# Side-chain substitutions in a minibinder against a DUF3467 protein

An exposed strand asks a binder for backbone hydrogen bonds, a partly hydrophobic helix for well-fitted side chains, and a proline-rich loop for a surface to rest against. This site, on a DUF3467 domain-containing protein from Alphaproteobacteria, posed all three demands to an 89-residue minibinder. All structures were modelled, and gains, losses and ties in binding were decided by computation rather than measurement.

Target sequence: MTTYFCDGLREVSVVNGVVRLEFHRLEAVQRGGNRELQPVAEFTLALPVQGFVQALGVLEGVRQRFAEQGLIPPAGSPEANPPPPPPKSPNFS

Starting binder: GLELYINELTLRFDPLNDGTTNVTFIVNVEDKDGKTAFAKGTAILKRKKGESLFKLDEMKVEELKSQISIKDVLKFIVDFTLAIVNIFH

Here is the predicted structure of the unmutated complex.
């Protein structure tokens, strides 16, 4: 089993029913007299669209629980942010 | 609601220092009737300090070719992008 540390998601692509997620890490780089952060690709995760849709649903549930428990800031103003549709399915609505 | 099928998509996220995120999108979608839409452009996503969810601040469409309602296509792109950024950023 391999564990990766990444700073975030840089790119999402979908081609032929496969979702590719490119995760990056920020590295400090000296440029002239200044220290800058530069994104460096760490790994790409590829999975079928249906697997991605399922994972997104699970992560959204976790995000909501974290917000309820005070582990992350609240969702925001009273204006609703409706859940987005799945990326691919027989019925998106 | 509109049912859209992703034929091809690319979203690139570039976070900015002020807590906004610039997103470059290239999207090709298809509805159940085989009508297609292509959209390319950029969006600026913004999140208030002390809040966890991004919202659309600005959208600039650089190319658009659509057999589908333009409003429906752009809403799909925004909703899909927000779903991802709100999880991973």
């Amino acid at each position: 089993m391999t564990t990766y540390f990444c700073d975030g998601l840089r790119e999402v692509s979908v081609v032929n029913g496969v979702v590719r997620l490119e995760f990056h890490r920020l590295e400090a780089v000296q440029r002239g007299g200044n220290r800058e952060l530069q994104p460096v690709a760490e790994f790409t995760l590829a999975l079928p669209v249906q697997g991605f849709v399922q994972a997104l649903g699970v992560l959204e549930g976790v995000r909501q629980r974290f917000a309820e428990q005070g582990l992350i800031p609240p969702a925001g103003s009273p204006e609703a942010n409706p859940p987005p549709p799945p990326p691919k399915s027989p019925n998106f609505s | 609601g509109l049912e859209l099928y992703i034929n091809e998509l690319t979203l690139r996220f570039d976070p900015l220092n002020d807590g906004t995120t610039n997103v470059t999108f290239i999207v090709n979608v298809e509805d159940k009737d085989g009508k297609t839409a292509f959209a390319k452009g950029t969006a600026i996503l913004k999140r208030k300090k002390g809040e966890s969810l991004f919202k659309l601040d600005e959208m600039k469409v650089e190319e658009l070719k659509s057999q589908i309602s333009i409003k429906d296509v752009l809403k799909f792109i925004v909703d899909f992008t927000l779903a991802i950024v709100n999880i991973f950023h």

In the starting model, the binder's first strand paired with the target strand around Arg10 to Val14. Its helix lay against target Phe52, Leu56 and Leu59, and the loop around its Ser52 met target Pro73 to Gly76. Each candidate was built from and compared with the reference, the best design up to that point.

## Thr24Ser + Leu53Glu

This candidate was predicted to leave the stability of the complex about unchanged, and was not kept. Binder position 24, in the second strand, had no steady target contact with either side chain. In the loop, Leu53 had rested on target Arg63, Ala75 and Asn81. Glutamate lost Asn81 and formed a salt bridge with Arg63, but also approached target Glu60, so attraction and repulsion may have cancelled.

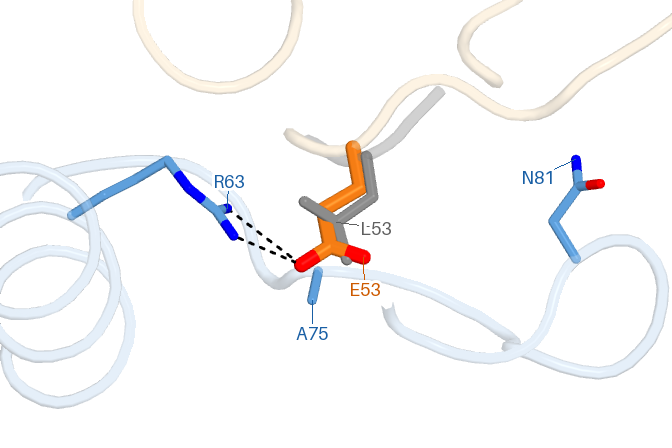
Leu53Glu beside target Arg63, Ala75 and Asn81, with the old side chain gray, the new one orange and target residues blue. Throughout, dashed lines are the polar contacts of just the one model drawn; the description keeps to bonds found in a majority of the models.

## Phe80Pro + Phe88Ile

Together these helix substitutions were predicted to destabilize the complex severely. Binder Phe80 had packed against target Phe52 and Pro87, and binder Phe88 against target Leu9 and Phe23. The candidate had no reliable bound arrangement. Losing both aromatic rings probably cost hydrophobic packing, and proline could also have disturbed the helix.

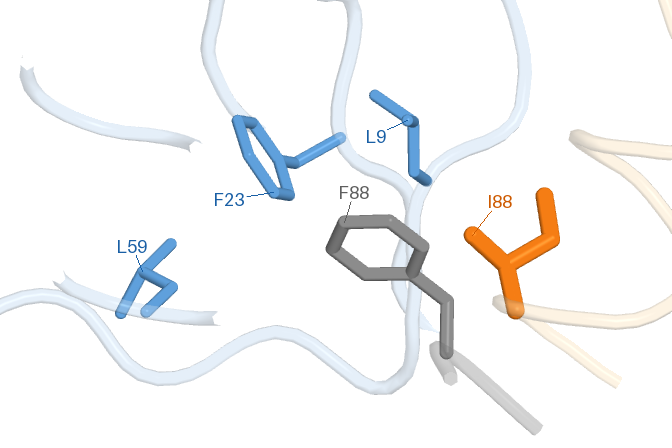
Phe88Ile with target Leu9, Phe23 and Leu59.

## Ala43Leu + His89Phe

The pair was predicted to stabilize the complex and became the reference. Binder position 43, in the third strand, stayed clear of the target. At the binder's C-terminus, His89 had hydrogen-bonded to the backbone of target Leu9, whereas phenylalanine packed against that residue. Binder Phe13 also gained contact with target Glu11 and Val12, while binder Ile6 and Leu9 lost some packing. A nonpolar ring plausibly suited the target leucine, although an indirect contribution from Leu43 could not be excluded.

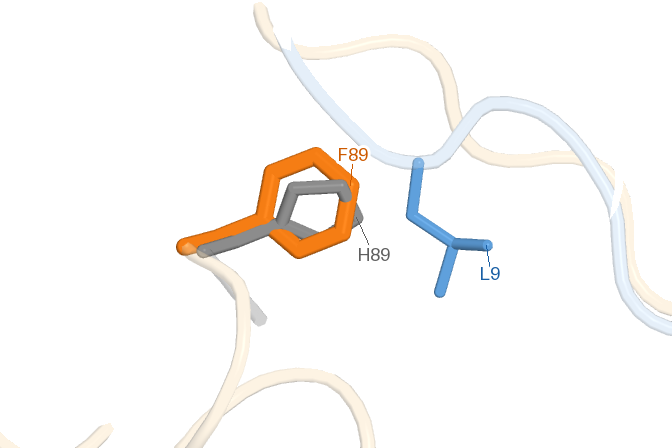
His89Phe next to target Leu9.

## Phe76Trp + Phe88Tyr

A large destabilization was predicted for these helix substitutions, and no credible docking emerged. Binder Phe76 had contacted target Phe92, and binder Phe88 had lain against target Leu9 and Phe23. Both positions stayed aromatic, but tryptophan may have been too bulky, or the tyrosine hydroxyl poorly accommodated among nonpolar groups.

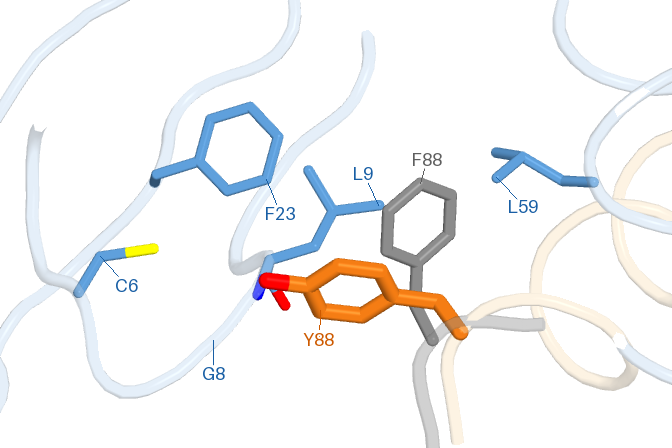
Phe88Tyr among target Cys6, Gly8, Leu9, Phe23 and Leu59.

## Leu53Glu + Ile87Val

Predicted stability stayed about level, so the reference stood. Binder Glu53 again paired with target Arg63 while lying near Glu60, and exchanged leucine's contacts with target Ala80 and Asn81 for a backbone hydrogen bond to Ala75. In the binder helix, Ile87 had touched target Leu59, Glu60 and Arg63; the shorter valine touched Leu56, Leu59 and Glu60. Binder Ser52 gained a hydrogen bond to Arg63. These exchanges apparently balanced out.

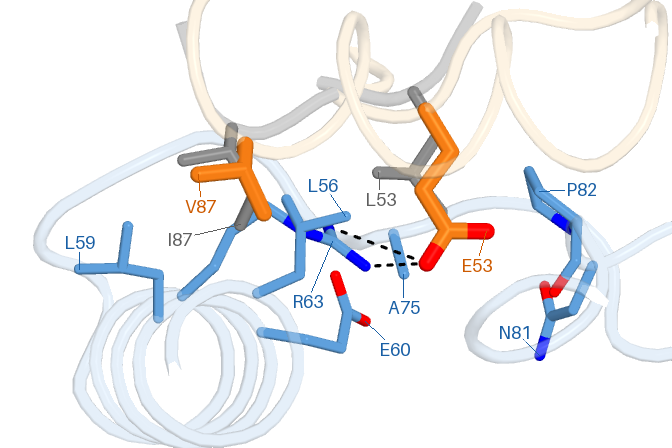
Leu53Glu + Ile87Val with target Leu56, Leu59, Glu60, Arg63, Ala75, Asn81 and Pro82.

## Ala83Pro + Ile87Val

This combination was predicted to stabilize the complex, and both helix substitutions were carried into the new reference. Binder Ala83 had grazed target Leu56 and Pro84, while proline grazed only Leu56. Val87 again traded target Arg63 for Leu56. The binder shifted: its Ser52 hydrogen-bonded to Arg63, its Leu74 reached target Pro84, and its Ile6 returned to target Val14, leaving Asn91 and Phe92.

Because valine had brought no gain alongside Glu53, the benefit may have depended on proline. Proline usually strains a helix, and here it perhaps altered how the helix sat, since its own contacts explained little.

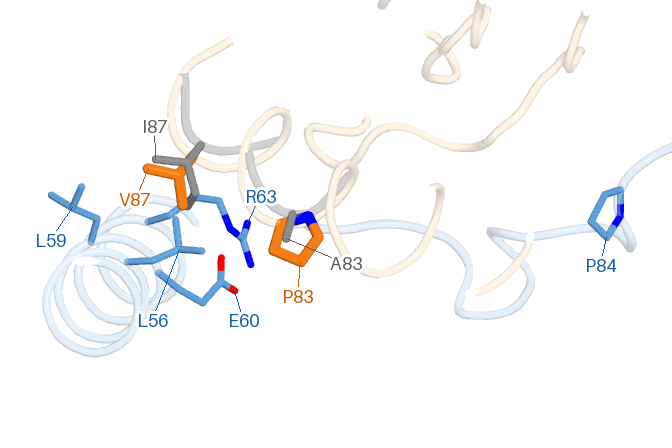
Ala83Pro + Ile87Val near target Leu56, Leu59, Glu60, Arg63 and Pro84.

## Lys55Ile + Asn86Gln

These substitutions were predicted to be roughly neutral and were set aside. Binder Lys55, in the fourth strand, had only brushed target Ser77 and Glu79, and isoleucine held no steady contact. On the binder helix, Asn86 had skimmed target Arg63, and the longer glutamine skimmed Glu60 too. Both positions seemed peripheral.

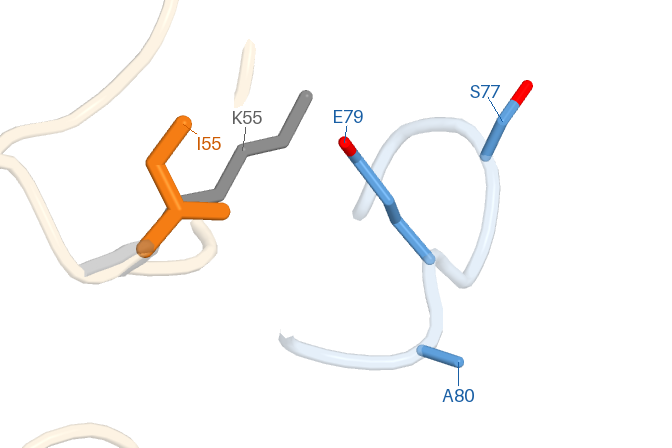
Lys55Ile near target Ser77, Glu79 and Ala80.

## Asn86Tyr + Phe88Met

The complex was predicted to be strongly destabilized by this pair. The binder shifted, and its Tyr86 lightly touched target Gly76 instead of Arg63. Methionine kept none of the packing that binder Phe88 had made with target Leu9, Phe23 and Leu59. A flexible chain may have been a poor replacement for the flat ring, though the bulky tyrosine could have shared the blame.

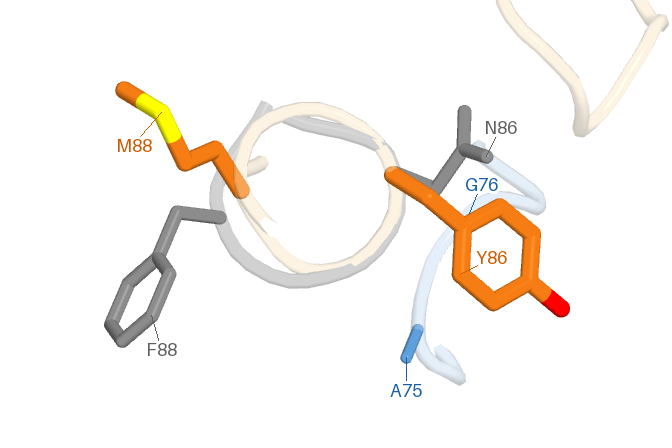
Asn86Tyr + Phe88Met with target Ala75 and Gly76, the old binder superimposed on the new pose.

## Phe13Glu + Val78Ser

Here the prediction was a steep loss of stability. Binder Phe13, in the first strand, had covered target Leu9 through Val12. Glutamate preserved the hydrogen bonds to target Arg10 but lost that packing, suggesting that strand pairing alone was insufficient. Binder Val78, in the helix, had no steady target contact, and serine barely reached target Asn81, although it might have weakened the binder's fold.

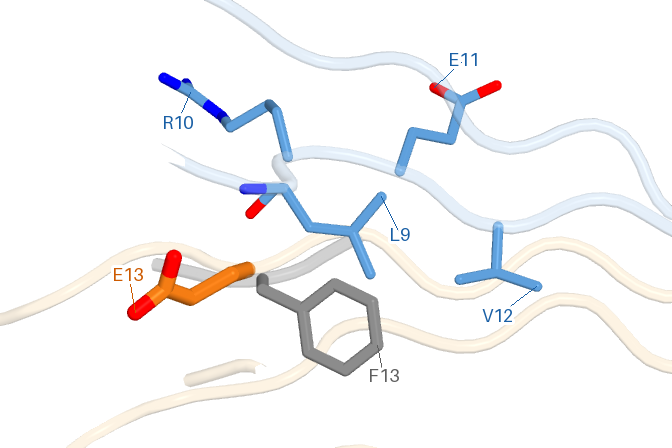
Phe13Glu against target Leu9, Arg10, Glu11 and Val12.

## Ile6Val + Phe89Trp

This candidate was predicted to destabilize the complex. Like the residues they replaced, binder Val6 in the first strand packed against target Val14, and the terminal Trp89 against target Leu9. The binder moved, losing the contact between its Leu74 and target Pro84 but gaining a salt bridge from its Asp14 to target Arg10. The contacts gave no clear reason for the decline.

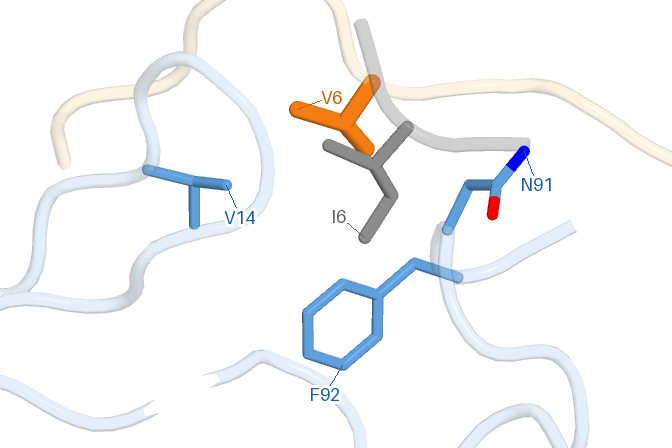
Ile6Val with target Val14, Asn91 and Phe92.

## Leu11Arg + Lys55Tyr

Lower stability was predicted for this pair. In the binder's first strand, arginine kept the backbone hydrogen bond from position 11 to target Val12, while Tyr55 lost lysine's faint loop contacts. The binder's N-terminal region gained contacts with target Ser89 and Asn91, but the shift separated binder Leu9 from target Val14 and binder Phe88 from target Phe23. A long, charged side chain may have fitted poorly beside these hydrophobic residues, though its effect was not isolated.

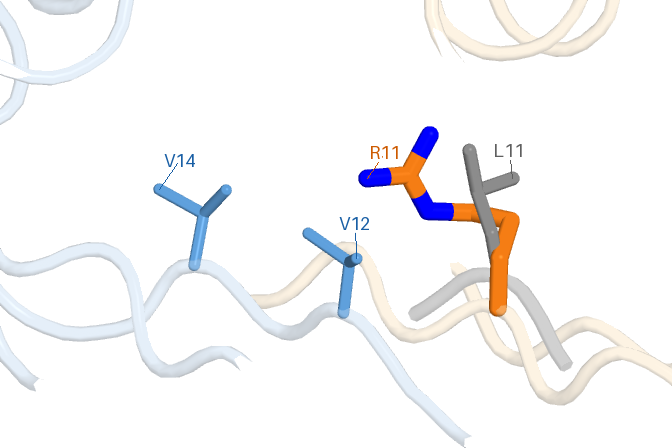
Leu11Arg beside target Val12 and Val14.

## Leu11Ile + Leu56Thr

The complex was predicted to be about as stable as before, and neither substitution was adopted. Binder Ile11 retained the backbone bond to target Val12 and added packing against it. In the fourth strand, binder Leu56 had grazed target Asn81 and Pro82, whereas threonine hydrogen-bonded to target Glu79. Binder Leu74 lost target Pro84, perhaps offsetting these gains.

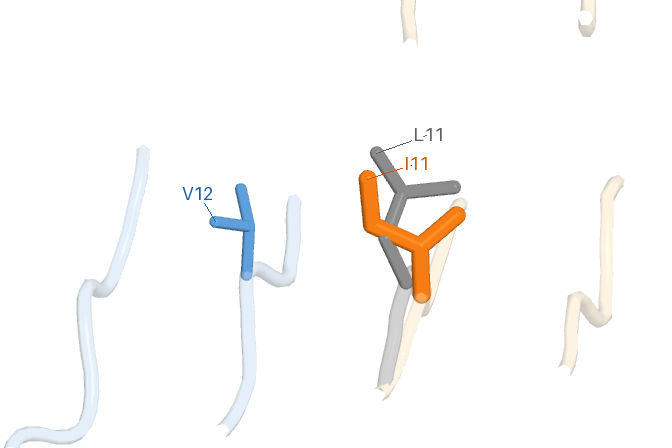
Leu11Ile next to target Val12.

## Leu9Ile + Phe80Trp

No appreciable change in stability was predicted, and the reference remained. At binder strand position 9, isoleucine reproduced leucine's backbone bond and packing with target Val14. In the helix, Phe80 had by now only a slight contact with Val14, while tryptophan packed against both it and target Phe52. There seemed to be room for a larger ring, but little reward.

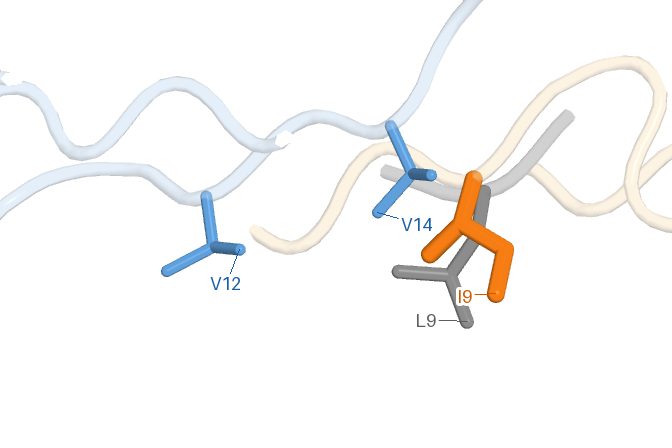
Leu9Ile with target Val12 and Val14.

## Leu74Ile + Ile84Asp

These helix substitutions were predicted to destabilize the complex greatly, leaving no dependable binding mode. Binder Leu74 had rested on target Pro84, and binder Ile84 on target Phe52. Aspartate was the likelier cause, since stripping water from a carboxylate to place it against a nonpolar ring is costly.

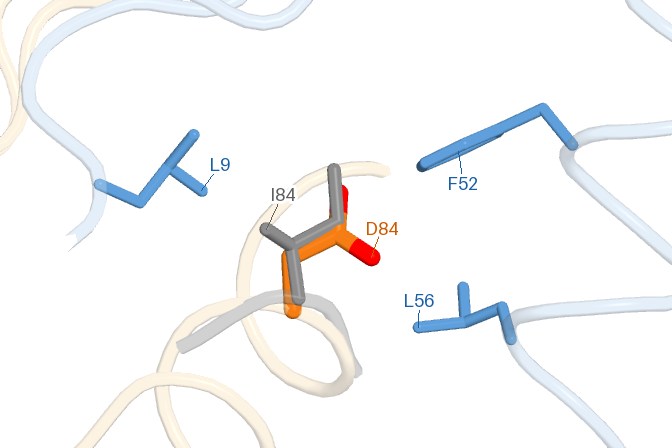
Leu74Ile + Ile84Asp superimposed on the earlier pose, showing Ile84Asp near target Leu9, Phe52 and Leu56.

## Glu8Val + Lys55Asn

Predicted stability was essentially preserved, and the candidate was not taken forward. At binder position 8, in the first strand, valine grazed target Val14 and Val15 just as glutamate had. Asn55 gave up lysine's marginal contacts with target Ser77 and Glu79. Despite a shift in the binder's placement, neither original charge appeared essential.

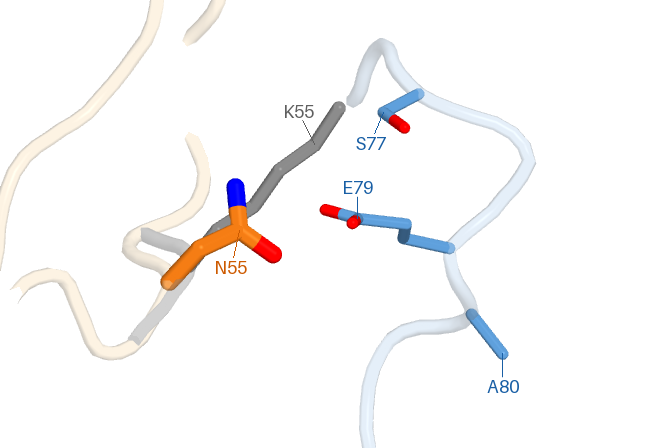
Lys55Asn near target Ser77, Glu79 and Ala80.

## Ile84Ser + Val87Met

A major destabilization was predicted for this helix pair, and the binder docked differently. Its Ser84 had no steady contact where isoleucine had met target Phe52. Its Met87 lay on target Ala75, away from the Leu56, Leu59 and Glu60 that valine had touched. A small polar residue and a longer, flexible one apparently could not hold the helix in place.

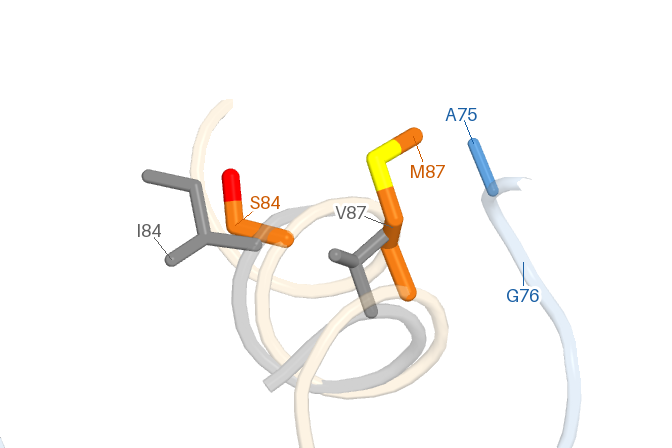
Ile84Ser + Val87Met with target Ala75 and Gly76, the old binder overlaid on the new pose.

## Ser52Ile + Ile84Phe

This pair was predicted to destabilize the complex sharply, and its placement could not be established. Binder Ser52 had hydrogen-bonded to target Arg63 and the backbone of Pro73 and Pro74, and isoleucine lacks the hydroxyl for such side-chain bonds. Binder Phe84 remained hydrophobic but may have been too large for isoleucine's place against target Phe52. Either change could have been responsible.

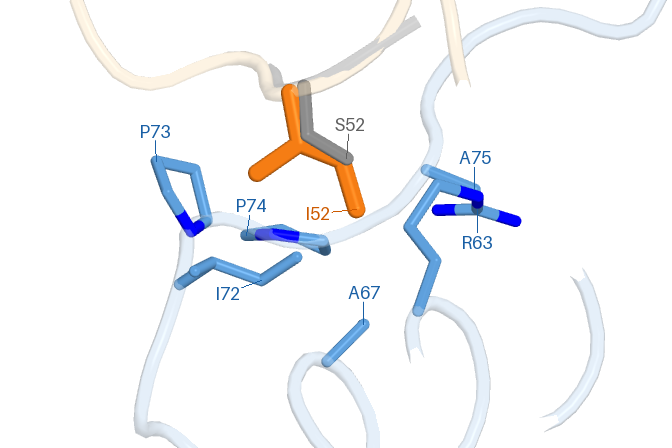
Ser52Ile + Ile84Phe placed on the earlier pose, showing Ser52Ile among target Arg63, Ala67 and Ile72 to Ala75.

## The resulting design

The best design carried Ala43Leu + Ala83Pro + Ile87Val + His89Phe. Its complex was predicted to be far more stable than the starting one, with a confidently modelled interface.

Final binder: GLELYINELTLRFDPLNDGTTNVTFIVNVEDKDGKTAFAKGTLILKRKKGESLFKLDEMKVEELKSQISIKDVLKFIVDFTLPIVNVFF

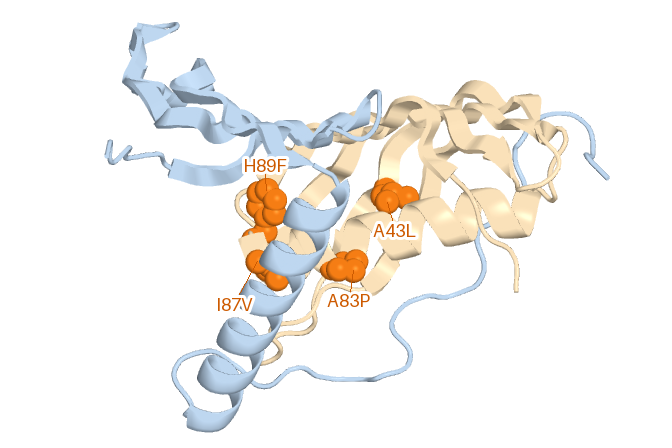
The final complex, with the target pale blue, the binder pale orange and side chains differing from the start as orange spheres.

## What this target wants from a binder

The predictions favored strand pairing from binder positions 9, 11 and 13 to target Val14, Val12 and Arg10, supported by leucine or isoleucine at 9 and 11 and a phenylalanine at 13. They also favored closely sized hydrophobic residues along the helix and C-terminus: Ile84 against target Phe52, Val87 with Pro83 beside target Leu56, Phe88 against target Leu9, Phe23 and Leu59, and Phe89 against that same Leu9. In the binder loop, the small, polar Ser52 linked target Arg63 to the proline-rich segment. Binder positions 8 and 55 appeared permissive, and a salt bridge from position 53 brought no predicted gain.

The predictions disfavored charge at binder positions 11 and 13, a bulky nonpolar residue at 52, and every replacement tried for Ile84 or Phe88, even aromatic ones. Since substitutions were always tested in pairs, these preferences remained inferences, best supported at 84 and 88, where several different replacements each accompanied a large predicted loss.